How do you hold on to a surface that mixes large aromatic side chains with loops of polar backbone? A binder has to cover the rings without leaving buried polar groups short of partners. That was the problem posed by this site on a CopZ zinc binding domain-containing protein from Pseudomonadota.

Target sequence: MSECCATSRSHKLDCPYCQQPCSAVGVETLCYHLKQPWQWQANEHVSYYFCDHKDCAVIYFSDKGETWQQAELRTHVGVKQPEPDALVCYCFGVHYAEANVAARDYVIAQTKSGSCACTTHNPSGRCCLKDFPR

Starting minibinder, 90 residues: SEAEFERLVSMLEEAARDEGFPEEDRREVRALIERLKRRDMSQEEMERLYNLALDYMDMARRPGTMSLEEVIEFLRLLVPAFAEIARAQQ

Predicted complex (target, then binder):
Amino acid sequence: MSECCATSRSHKLDCPYCQQPCSAVGVETLCYHLKQPWQWQANEHVSYYFCDHKDCAVIYFSDKGETWQQAELRTHVGVKQPEPDALVCYCFGVHYAEANVAARDYVIAQTKSGSCACTTHNPSGRCCLKDFPR
Amino acid sequence: SEAEFERLVSMLEEAARDEGFPEEDRREVRALIERLKRRDMSQEEMERLYNLALDYMDMARRPGTMSLEEVIEFLRLLVPAFAEIARAQQ
């Protein structure tokens, strides 16, 4: 019911800047990527979302209108700028330049074995396989 | 709690001992742990220690060294501890 089900309709909200529908993200994901998560007080009655639209400056936002941009994050969010040296898979350190079929197959195998930490390490809180280039 | 604080310090001391983590970073973690134990850290020092700890966890994630549960535990220990220190300095 938790985060996997959070991709359901009840857990999508339009980004306040780019108006694209965005999926919910857990507090632990936000904490991992913020520069100073101790400055923000998570509210159990507030939901948080990840904006993956590459032309949009907003990375995270809440249903109360709070937003976070790259300057407030400790990590570089590769889907916003898919440069060759940006990460596509944060759990296993795969960059866009290295994101070939063999690397994708390796990540699939590791994910099936339960070695993935995408809940925290991927800015989206989800599996990184969707972000691999075709 | 004091037990949770001691657990946080213990996790950070592992980074300071691990020869796989760069020597310069280990020295910096050791210095920042001393500030943490005194609960006397600036926002810049807290941010630096936070980054070092997560860099260590990212490095140690490679096969079987650190689990997702341990990363989440670290965040759950660190964030309230740093929030307490930050508030006490107001």

All structures and binding outcomes here were computed by a prediction model, not measured. Binder helices 3 and 4 lay across the target's Tyr32 and Trp38, reaching its Arg74 and His121. Every replacement was in the binder.

The first mutant was Q43N/Y50F/N51D/L54P. Gln43 had hydrogen-bonded to target Trp38 and Gln39, Tyr50 to the Cys31 backbone and Asn51 to Arg74, while Leu54 touched target Tyr32 and Arg74. It came out far behind the start in the prediction. No reliable binding arrangement emerged. Proline probably disrupted helix 3, though the other replacements may have contributed.

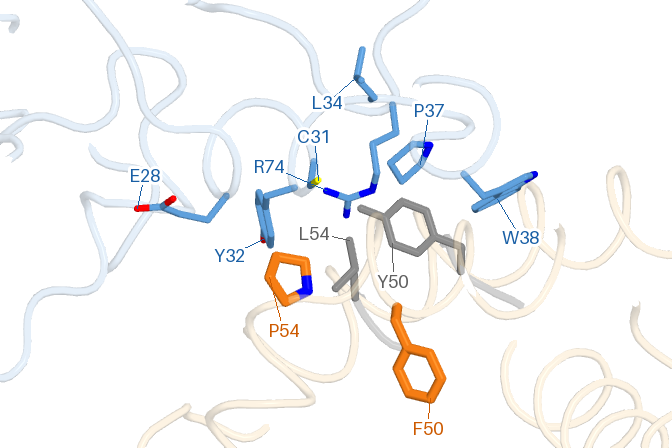
Y50F and L54P laid onto the earlier pose near target Cys31, Tyr32, Trp38 and Arg74, with old side chains gray, new ones orange and target residues blue. In every panel, a dashed line is a polar contact in that particular model; the text goes by what most predictions agree on, which may be fewer bonds.

Q43F/Y50S/L75K/L78T changed two of those hydrogen-bonding residues, plus Leu75, which rested on target Tyr32, and Leu78, which had no consistent contact. Predicted binding was far weaker, and the binder could not be placed with confidence. Shrinking Tyr50 and putting a charge at position 75 were plausible causes, neither isolated.

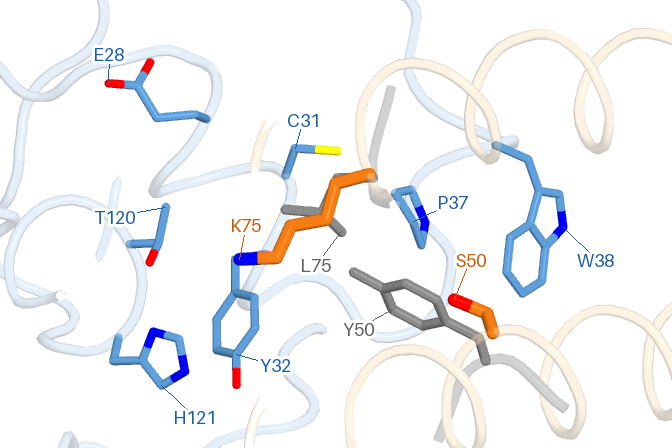
Y50S and L75K near target Cys31, Tyr32, Pro37 and Trp38.

V79I enlarged a valine nestled against target Cys31, Pro37 and Trp38. The mutant came out level with the start in the prediction and was not kept. Isoleucine touched the same three residues, so the extra carbon apparently fitted without adding anything.

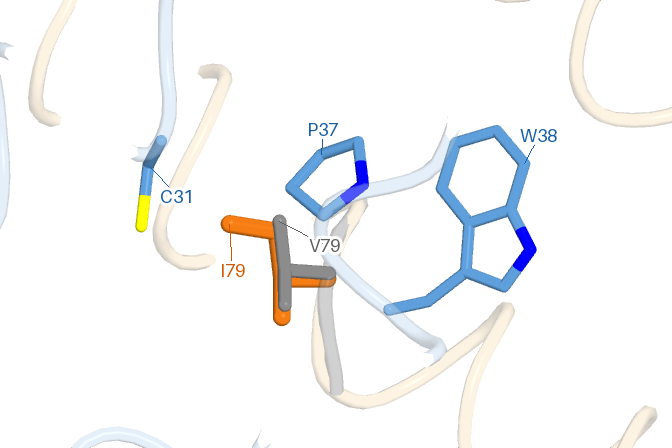
V79I against target Cys31, Pro37 and Trp38.

Q43V removed the amide that bonded to target Trp38 and Gln39. Expected binding was about the same, and glutamine stayed. Valine only grazed that patch, suggesting those hydrogen bonds were worth little, as is common where water can substitute.

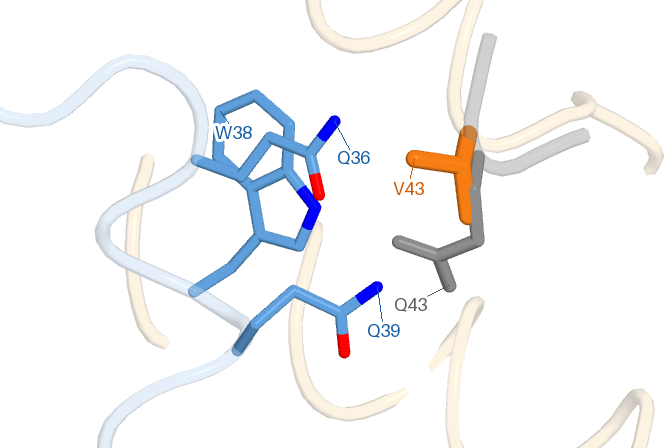
Q43V beside target Gln36, Trp38 and Gln39.

L54A trimmed the helix 3 leucine lying on target Tyr32 and Arg74. This mutant was predicted to bind more tightly and became the best design so far. Alanine kept the Arg74 contact, while binder Tyr50 gained a hydrogen bond to the Tyr32 backbone, and binder Met57 and Leu68 reached target Tyr32 and Thr119 respectively. The leucine may have been holding its neighbours away from the surface.

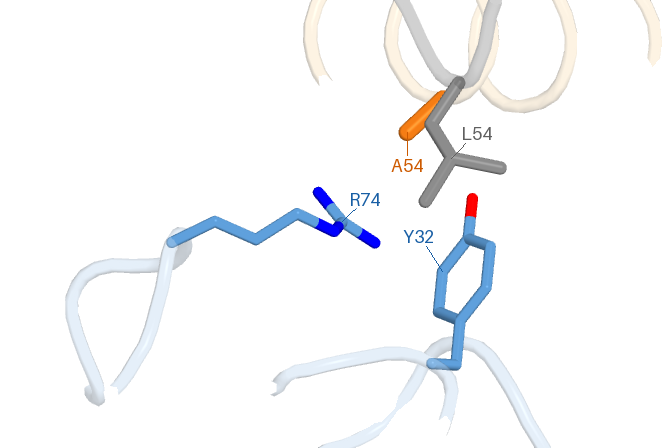
L54A with target Tyr32 and Arg74.

A54V put some bulk back where alanine touched target Arg74. It came out behind in the prediction. Valine reached target Tyr32, and binder Asp55 formed a salt bridge with Arg74, but binder Tyr50 lost its new hydrogen bond and its Arg74 contact. Again, the smallest side chain seemed to let its neighbours fit best.

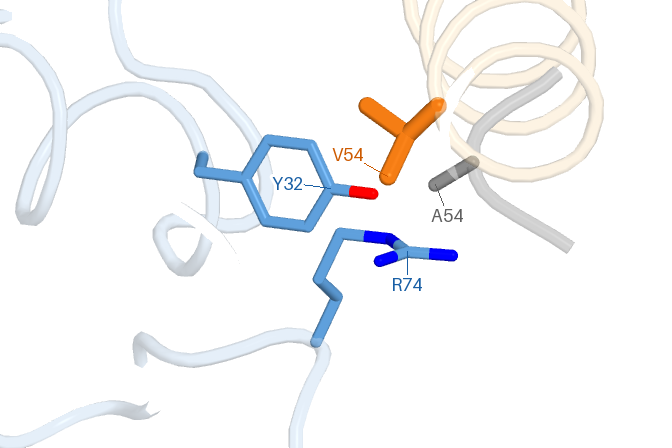
A54V with target Tyr32 and Arg74.

With Ala54 retained, L75A shortened a helix 4 leucine that now covered target Cys31 and Tyr32. The result was expected to be a far weaker binder. Alanine made no lasting contact, and binder Leu68 and Val71 lost packing too. The leucine probably anchored this stretch of helix.

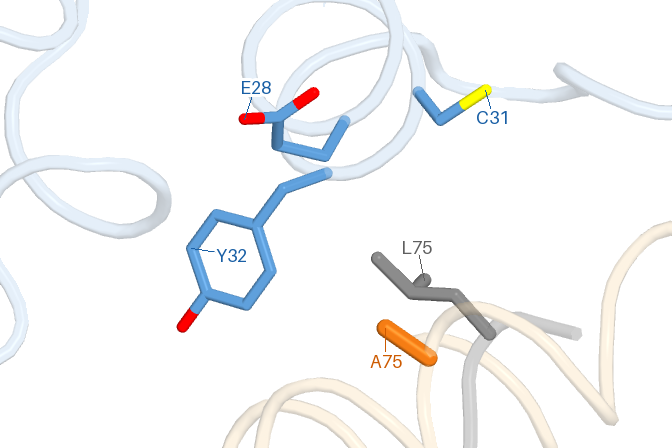
L75A near target Glu28, Cys31 and Tyr32.

L68I moved the branch point of a side chain touching target Ala117, Thr119 and Thr120. Predicted binding hardly changed, so leucine remained. Isoleucine kept only Ala117, which suggested that exact shape mattered little at this end of the interface.

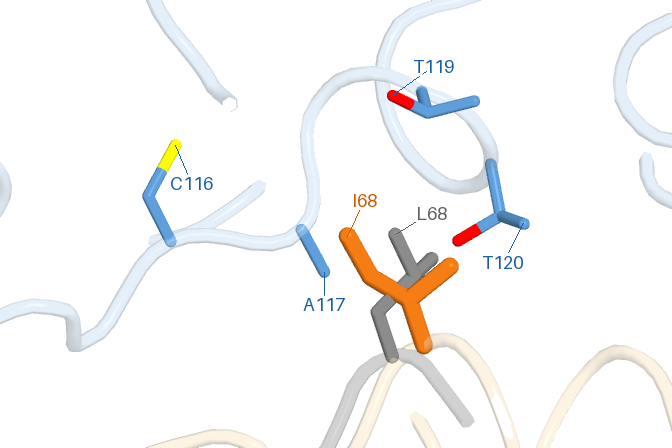
L68I near target Ala117, Thr119 and Thr120.

D58Y replaced an aspartate hydrogen-bonded to target Tyr32 and His121. The mutant was predicted to bind more weakly. Tyrosine bonded to the backbone of target Tyr90 and Gly93 and lay against Tyr90 and His121, but binder Leu68, Val71 and Leu75 each lost a contact. Accommodating the ring may have cost more along helix 4 than it gained in the loop.

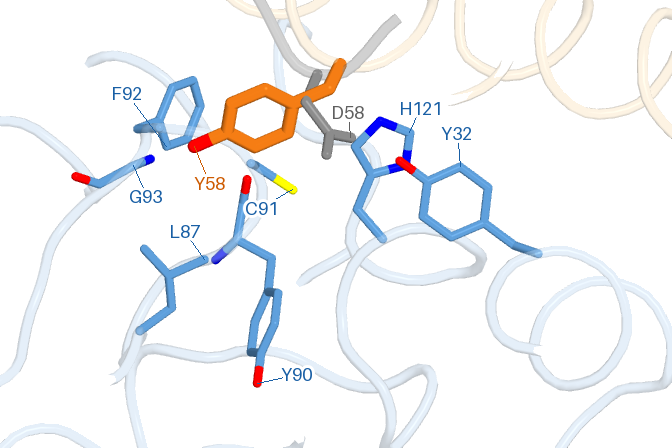
D58Y among target Tyr32, Tyr90, Gly93 and His121.

Next came M57T/L68Q/L75P/A83S. Met57 and Leu75 had both touched target Tyr32, Leu68 had covered the target's Thr119 region, and Ala83 had brushed target Trp38. In the prediction it fell far behind the best design so far. Gln68 hydrogen-bonded to Thr119, but Thr57 and Pro75 scarcely reached Tyr32, and Ser83 made only glancing contact. Lost packing and a proline within helix 4 were likely causes, though their shares could not be separated.

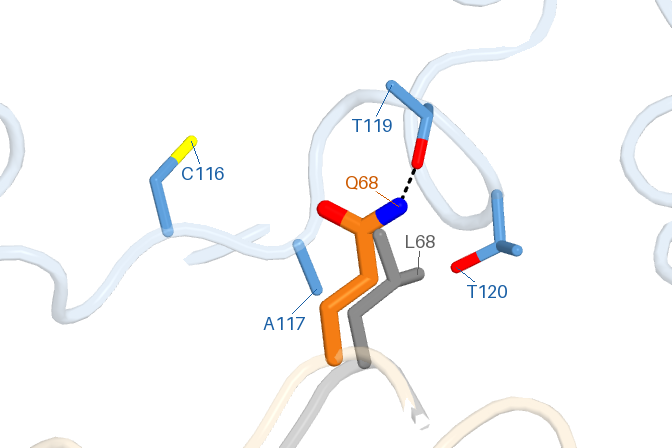
L68Q beside target Ala117, Thr119 and Thr120.

R61E reversed the charge of an arginine that bonded to the target's Cys116 backbone and leaned on its Ala117 and His121. The prediction was essentially a tie, and arginine stayed. Glutamate found no regular partner, so the arginine's contacts appeared dispensable.

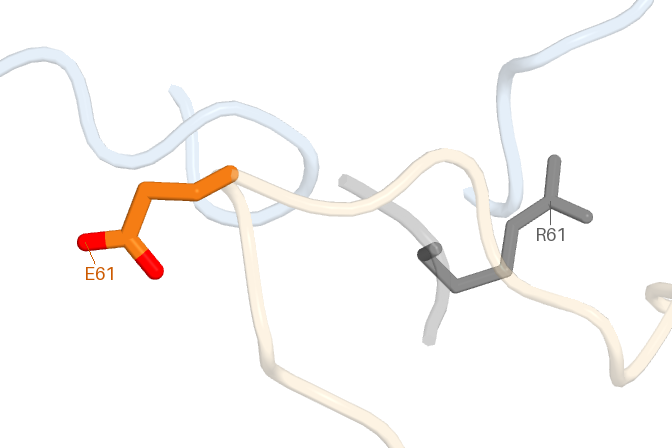
R61E with the old binder laid onto the new pose and no target residue near enough to draw.

R61F put an aromatic ring in place of that same loop-binding arginine. A weaker binder was predicted. Phenylalanine lay against target Ser115, Cys116 and Ala117, and binder Arg62 gained hydrogen bonds to the target backbone, so the contacts did not readily explain the result. Perhaps covering polar backbone with a ring was costlier than leaving it open to water.

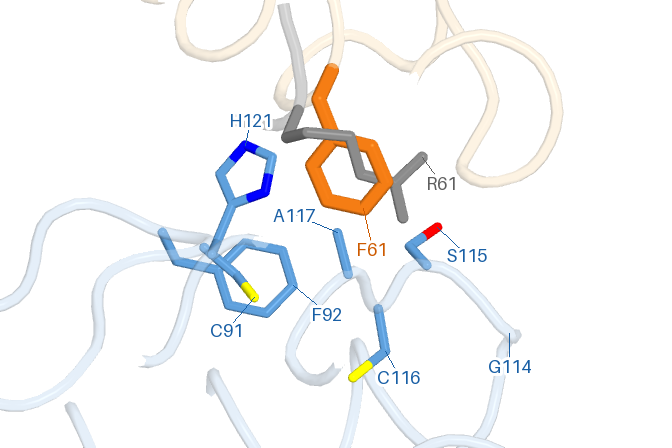
R61F near target Ser115, Cys116 and Ala117.

Q43R lengthened and charged the residue bonded to target Trp38 and Gln39. It came out neither ahead nor behind in the prediction and was dropped. Arginine merely rested on target Gln36, further evidence of a tolerant position.

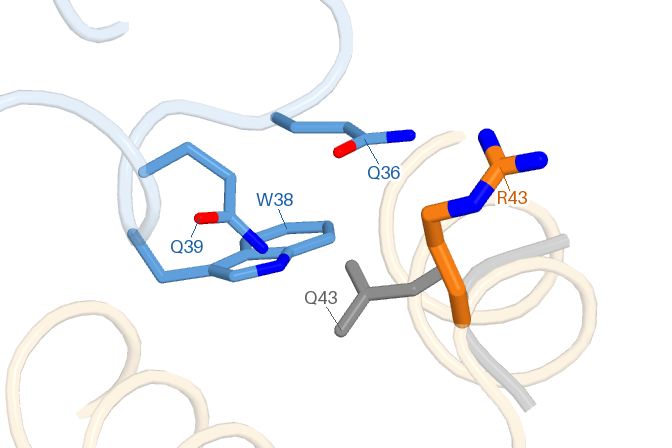
Q43R beside target Gln36, Trp38 and Gln39.

V71I added a carbon to a helix 4 valine touching target Tyr32, Thr120 and His121. The mutant came out ahead in the prediction, and Ile71 joined Ala54 in the best design so far. Isoleucine itself touched only Thr120, while binder Met59 gained target Cys91, Cys116 and Ala117, and binder Asp58 lost its bond to Tyr32. Any benefit may have come from a resettling of the interface, since the local contacts did not account for it.

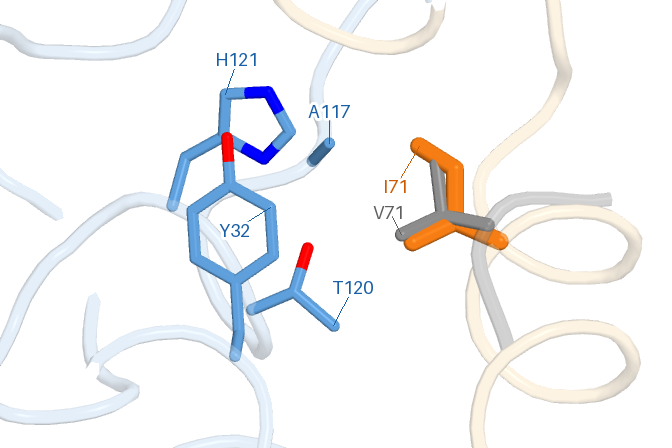
V71I among target Tyr32, Thr120 and His121.

In A54V/A60F/I71V/L78I, the outgoing residues had contacted, in order, target Arg74, the Cys91 and Phe92 pair, Thr120 and Trp38. Binding was predicted to be much weaker. Phe60 reached target Cys91, Cys116, Ala117 and His121, but Ile78 lost Trp38, and binder Tyr50 again lost its bond to the target's Tyr32 backbone. Both valines had been less favorable in single comparisons and probably explained part of the drop.

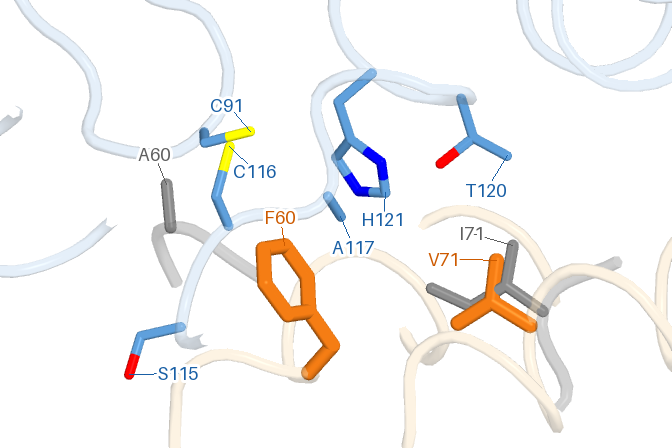
A60F and I71V near target Cys91, Cys116, Thr120 and His121, with the old binder laid onto the new pose.

D58V/P63E/R76F/E84A changed Asp58, by now only skimming target Tyr32, Tyr90 and His121, and three residues with no stable target contact. This was expected to be a stronger binder, and all four replacements were carried forward. Val58 settled on target His121 and Phe76 on target Val27, Glu28 and Cys31, while Glu63 and Ala84 stayed out of contact. The added nonpolar packing was a reasonable explanation, but none of these replacements was tested alone.

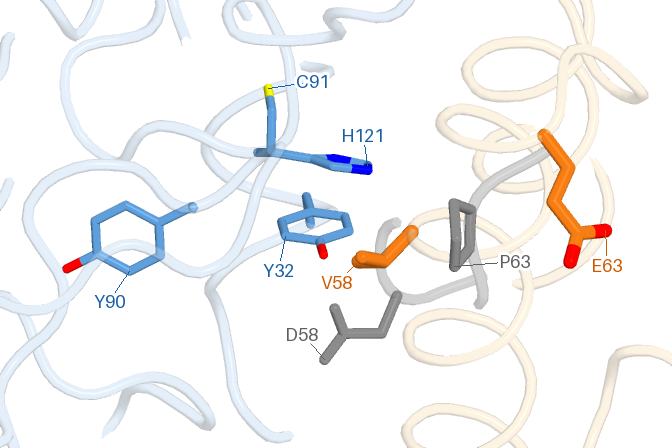
D58V and P63E with target Tyr32, Tyr90, Cys91 and His121.

Q43N/E47D/M57L/I72D altered Gln43 and Glu47, which hydrogen-bonded around target Trp38, along with Met57 on target Tyr32 and Ile72 on target Glu28. The prediction put it far behind the best design so far. The binder shifted: Asn43 still made hydrogen bonds, but Asp47 lost the one to target Gln36, Leu57 left Tyr32, and binder Tyr50 lost its bond to target Cys31. Repulsion between Asp72 and Glu28 may have contributed.

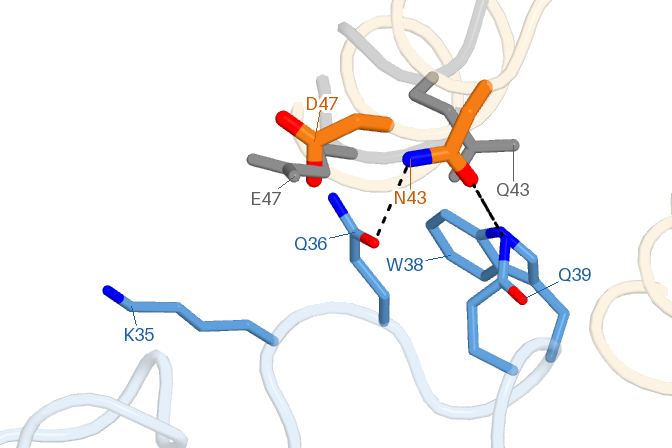
E47D and Q43N beside target Lys35, Gln36, Trp38 and Gln39.

The overall best was therefore L54A/D58V/P63E/V71I/R76F/E84A, which had a confidently modelled interface and was predicted to bind far more tightly than the start.

Final sequence: SEAEFERLVSMLEEAARDEGFPEEDRREVRALIERLKRRDMSQEEMERLYNLAADYMVMARREGTMSLEEIIEFLFLLVPAFAAIARAQQ

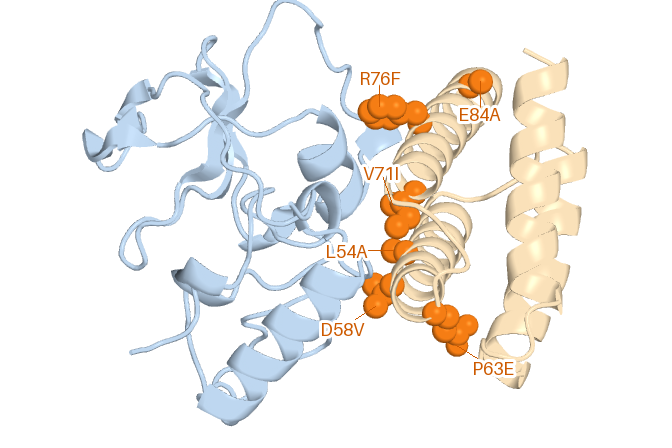
The final complex, with the target pale blue, the binder pale orange and side chains that differ from the start as orange spheres.

For this target, the predictions favored nonpolar cover over its two aromatic landmarks. Binder Met57 and Leu75 covered target Tyr32, with Leu75 the clearest individual requirement. Binder Met46, Tyr50, Val79, Phe82 and Ala83 surrounded target Trp38, and Tyr50 also bonded to the target's Cys31 backbone. The preferred binder had a small alanine at 54 and isoleucine at 71, while valine at 58 and phenylalanine at 76 were supported only as part of a group. Positions 43, 68 and 79 tolerated the single replacements tried.

The predictions argued against extra bulk at binder position 54, a short side chain at 75, aromatic rings at 58 or 61 and, less directly, prolines within the contact helices or an acid facing target Glu28. They favored keeping both helices seated around target Tyr32 over collecting extra hydrogen bonds in the surrounding loops.